Engineer: The target is a bacterial thiol reductase thioredoxin: MKKVFIISLSILFVSCGTSPQKPLATQPIKASSGEMILLGKINMANLQSSDVSSWFKEEYNKVSVDPQWGKDLQPYLKDLKIKVFMGTWCEDSQREIPHFFKLLDALDFDQRHLEMYAMSEEKTTPQNFEKGLEVFNVPTLIFFRNGNEINRFVELPANSLESDIAKIIKGESYNHSYE

The starting minibinder is: DEALIEALRRLNRELDHARGEKDKERLELFLKLFERLIAAVTDEEARKMLKYAIAKIRRILRRIDEREREEQQ

Analyst: All structures here, and every gain or loss in binding, are computed predictions that no measurement has confirmed.

Engineer: What does Lys51Asn do, in the binder's third helix?

Analyst: The starting design has no reliable pose, so Lys51 has no known partner. The variant scores about level and is just as hard to place. The start remains the current lead.

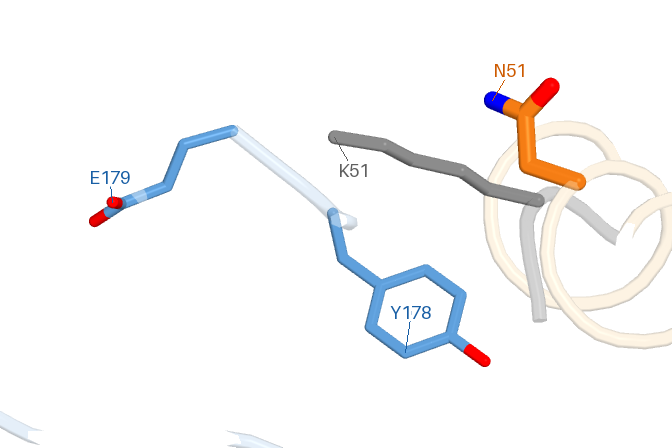
Lys51Asn near target Tyr178 and Glu179, with the old side chain gray, the new one orange and target residues blue. Here and below, any dashes link polar atoms that lie close in one sampled model; a bond that most other predictions lack is treated as absent in the text.

Engineer: And Lys51Ser with Ala53Leu, in the same helix?

Analyst: Neither original residue has a contact we can trust. The prediction is essentially unchanged, and neither replacement settles against the target. Both are dropped.

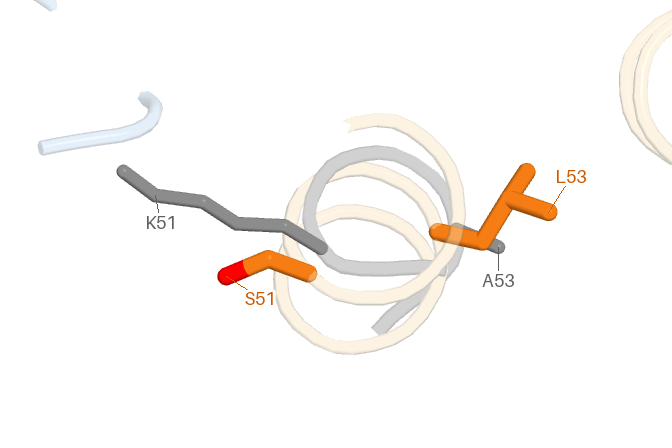
Lys51Ser and Ala53Leu, with the old binder laid onto the new pose and no target residue close enough to draw.

Engineer: What about His17Arg, in the first helix?

Analyst: His17 likewise has no dependable placement. This variant comes out ahead in the prediction and becomes the current lead. Arg17 forms salt bridges with target Glu35 and Glu121, so a longer, reliably positive side chain probably helps locate the binder on these acidic residues.

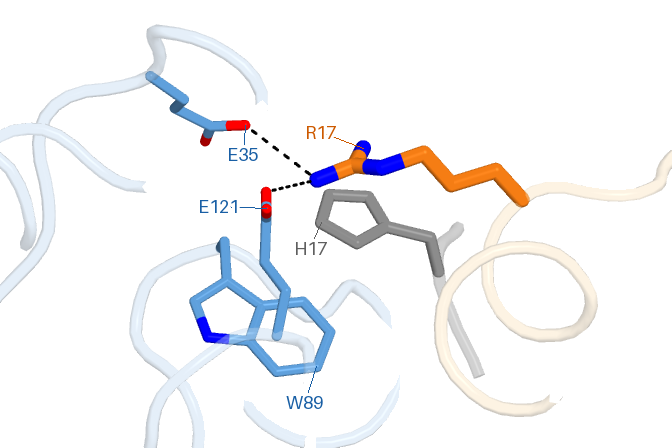
His17Arg near target Glu35, Trp89 and Glu121, with the old binder laid onto the new pose.

Engineer: How does Ala55Leu fare, in the third helix?

Analyst: Ala55 rests against target Tyr178. The mutation is expected to reduce affinity, and the pose becomes uncertain again. Leucine's shape may fit poorly beside that ring, so alanine stays.

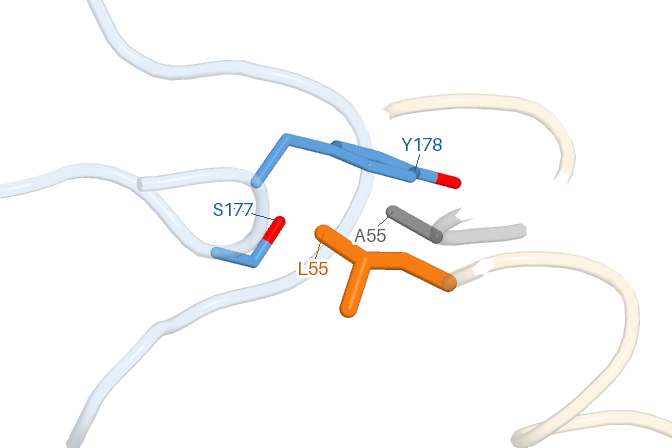
Ala55Leu beside target Ser177 and Tyr178.

Engineer: What of Leu61Ile with Gln72Gly, farther along that helix?

Analyst: Neither residue consistently touches the target, and the variant scores about the same as the current lead. The replacements make no lasting contact either, though the pose shifts and binder Arg9 stops packing against target Glu122. Neither is kept.

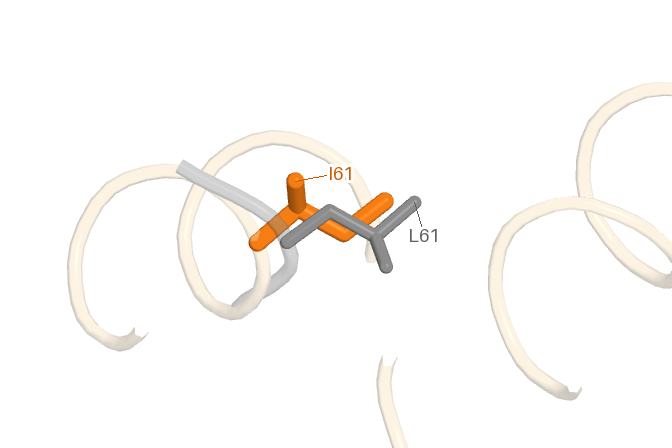
Leu61Ile, with no target residue close enough to draw.

Engineer: Suppose Arg17Lys comes together with Met49Phe?

Analyst: Arg17 bridges to target Glu35 and Glu121, while Met49, in the third helix, lies against target Phe136. The pair scores above the current lead and replaces it. Lys17 has no stable partner, but Phe49 packs against target Glu134 as well as Phe136.

The pose moves, bringing binder Leu8 onto Phe136. Binder Arg9 trades its packing on target Glu122 for hydrogen bonds to the backbone of target Lys123 and Val135, and binder Asn12 loses its hydrogen bond to Lys123. Better aromatic packing is a plausible cause, but neither mutation can be credited alone.

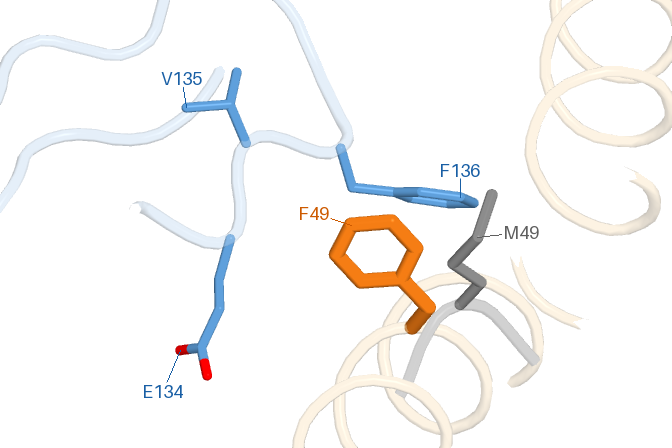
Met49Phe beside target Glu134, Val135 and Phe136.

Engineer: What happens with Phe49Tyr?

Analyst: Phe49 sits against target Glu134 and Phe136. Tyrosine comes out far behind in the prediction, with no reliable pose left. Its hydroxyl may crowd the site or be buried without a hydrogen-bond partner. Phenylalanine stays.

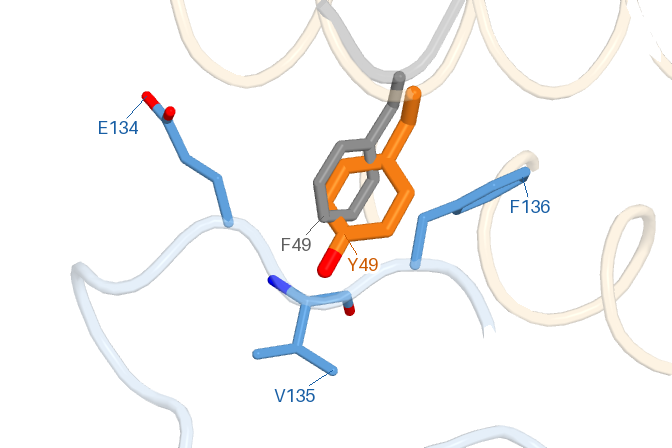
Phe49Tyr near target Glu134, Val135 and Phe136, with the variant laid onto the earlier design's pose.

Engineer: And Arg13Phe, in the first helix?

Analyst: Arg13 hydrogen-bonds to target Ser32, and both packs and forms salt bridges with target Glu121 and Glu122. A large drop in affinity is expected, so the mutation is discarded. Phe13 still touches the glutamates but offers no charge or hydrogen bond. Binder Leu8 and Asn12 also leave target Phe136, and Asn12 loses its hydrogen bond to target Asn137. A bulky nonpolar ring seems ill suited to this acidic patch.

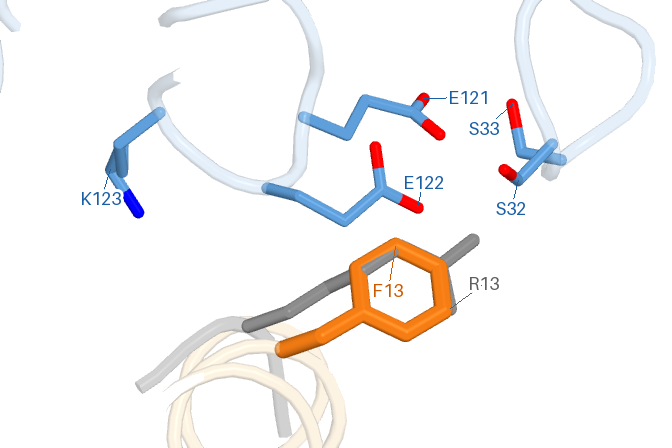
Arg13Phe among target Ser32, Ser33, Glu121, Glu122 and Lys123.

Engineer: How does Arg13Ala compare?

Analyst: It removes the same arginine from target Ser32, Glu121 and Glu122. The variant scores below the current lead, though less severely, and is set aside. Ala13 touches only Glu121. Binder Lys48 gains packing on target Phe136, but Leu8 and Asn12 lose theirs, and binder Phe49 leaves target Glu134. In this design, the arginine may help keep the neighboring contacts seated.

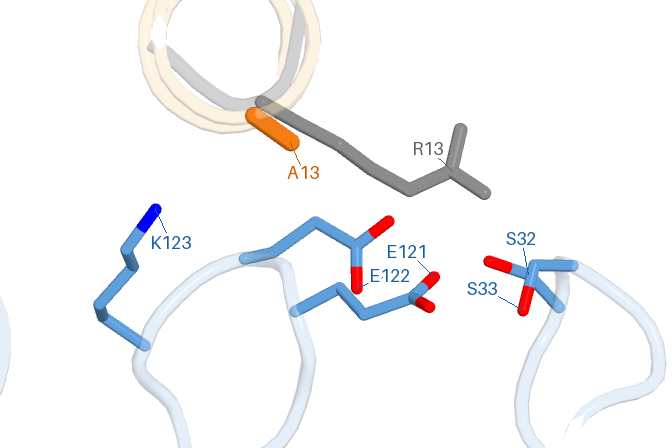
Arg13Ala among target Ser32, Ser33, Glu121, Glu122 and Lys123.

Engineer: What does Ala55Ile do?

Analyst: Ala55 still lies against target Tyr178. The mutation is expected to enhance affinity, and this variant becomes the current lead. Ile55 packs on the same ring, presumably covering more of it. Since leucine is equally large and fell behind, isoleucine's branching near the backbone may be what fits, although leucine was tried in an earlier design.

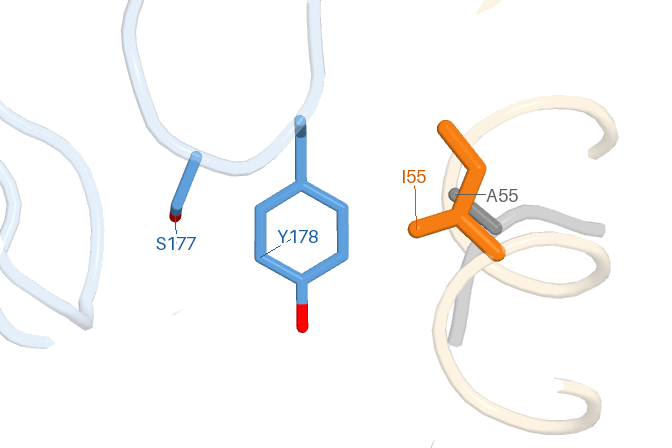
Ala55Ile beside target Ser177 and Tyr178.

Engineer: What about Arg19Lys with Glu45Val?

Analyst: Arg19, in the loop after the first helix, has no regular partner, and Glu45, in the third helix, only grazes target Glu134. Together the mutations come out behind in the prediction, and neither is kept. Lys19 gains a salt bridge to target Asp92, and Val45 packs on target Phe136. However, binder Arg9 loses its hydrogen bonds to the backbone of target Lys123 and Val135, and binder Asn12 loses its bond to target Asn137. Those losses may outweigh the gains, and either mutation could be responsible.

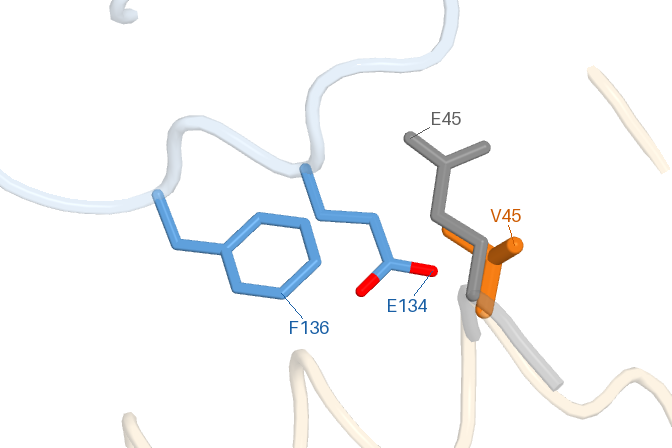
Glu45Val beside target Glu134 and Phe136.

Engineer: And Arg13Ala with Ile55 now in place?

Analyst: Arg13 has the same target partners, Ser32, Glu121 and Glu122. This time the variant scores about level, and the current lead keeps its arginine. Ala13 touches both glutamates, and the rest of the interface holds. Perhaps Ile55 steadies the binder enough to make the salt bridges dispensable.

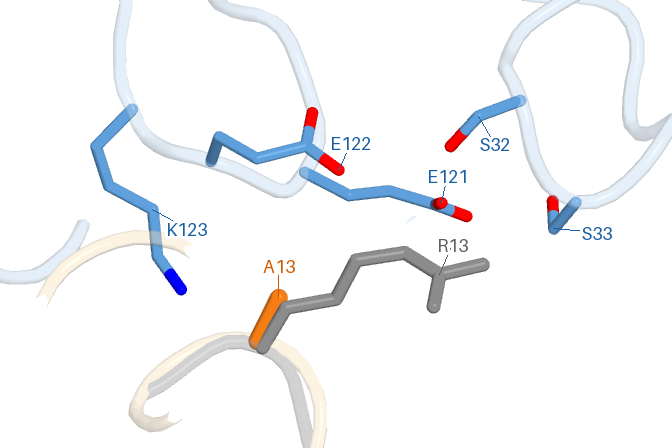
Arg13Ala in the Ile55 design, among target Ser32, Ser33, Glu121, Glu122 and Lys123.

Engineer: How about Glu6Ala, in the first helix?

Analyst: Glu6 has no persistent contact with the target. Predicted affinity hardly moves, and Glu6 stays. Ala6 makes no contact either. Binder Arg59 stops packing on target Tyr178, a distant change with no obvious explanation.

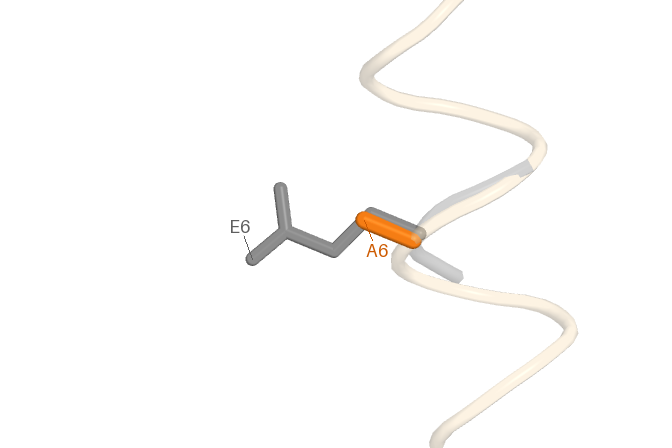
Glu6Ala, with no target residue close enough to draw.

Engineer: What does Leu8Gly do in that helix?

Analyst: Leu8 packs against target Phe136. Glycine scores below the current lead and is not adopted. It loses that contact, and binder Arg9 loses its hydrogen bonds to the backbone of target Glu122, Lys123 and Val135. Removing a hydrophobic side chain and making the helix more flexible could both contribute.

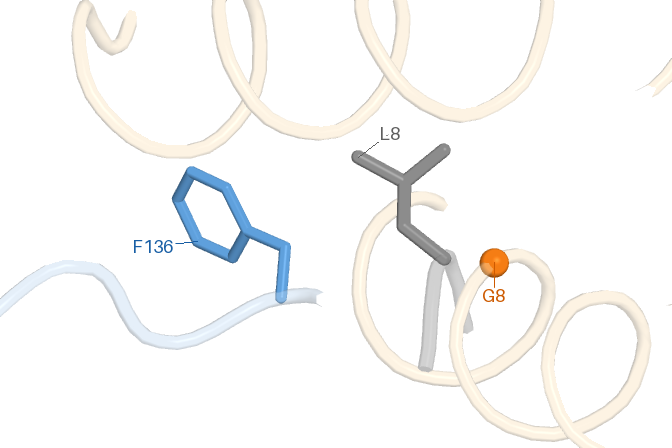
Leu8Gly beside target Phe136.

Engineer: And Arg19Lys with Lys24Pro, in the loop and second helix?

Analyst: Neither original residue holds a contact with the target. The variant comes out far behind in the prediction and is dropped. Lys19 touches target Glu35, while Pro24 has no partner. The pose shifts, and binder Asp16 packs on target Trp89 and forms a backbone hydrogen bond with target Glu91, but also nears the like-charged target Asp92. Binder Arg9 loses its bonds to the backbone of target Glu122 and Lys123, along with its packing on target Thr124. Proline may distort the helix, but Arg19Lys appears in both losing pairs and is never tried alone.

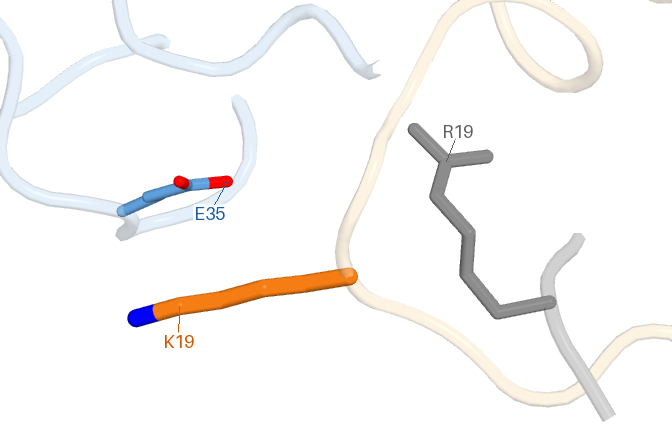
Arg19Lys near target Glu35, with the old binder laid onto the new pose.

Engineer: Which design is best overall?

Analyst: The one carrying His17Lys, Met49Phe and Ala55Ile. It scores far above the start and has a confidently predicted interface: DEALIEALRRLNRELDKARGEKDKERLELFLKLFERLIAAVTDEEARKFLKYAIIKIRRILRRIDEREREEQQ

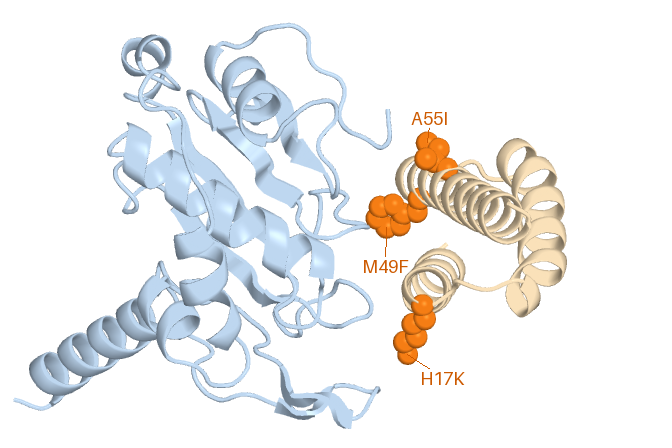
The final complex, with the target pale blue, the binder pale orange and side chains that differ from the start as orange spheres.

Engineer: What does this target want from a binder?

Analyst: The predictions favor hydrophobic packing on the target's loop aromatics, surrounded by polar contacts. Binder Leu8, Phe49 and Tyr52 cover target Phe136, while Tyr52 and Ile55 meet target Tyr178. Binder Arg9 hydrogen-bonds to the backbone of target Glu122, Lys123 and Val135, and binder Asn12 to the Phe136 backbone and Asn137.

Positive side chains suit the acidic surroundings: binder Arg13 pairs with target Glu121 and Glu122, Lys48 with target Glu134, and Lys56 and Arg59 with target Glu155. Binder Asp16 in turn pairs with target Lys123. Of these charged positions only 13 is varied, and it tolerates alanine once Ile55 is present.

The predictions disfavor tyrosine at binder position 49, leucine at 55, phenylalanine at 13 and glycine at 8, as well as new contacts that come at the cost of Arg9's hydrogen bonds to the target backbone.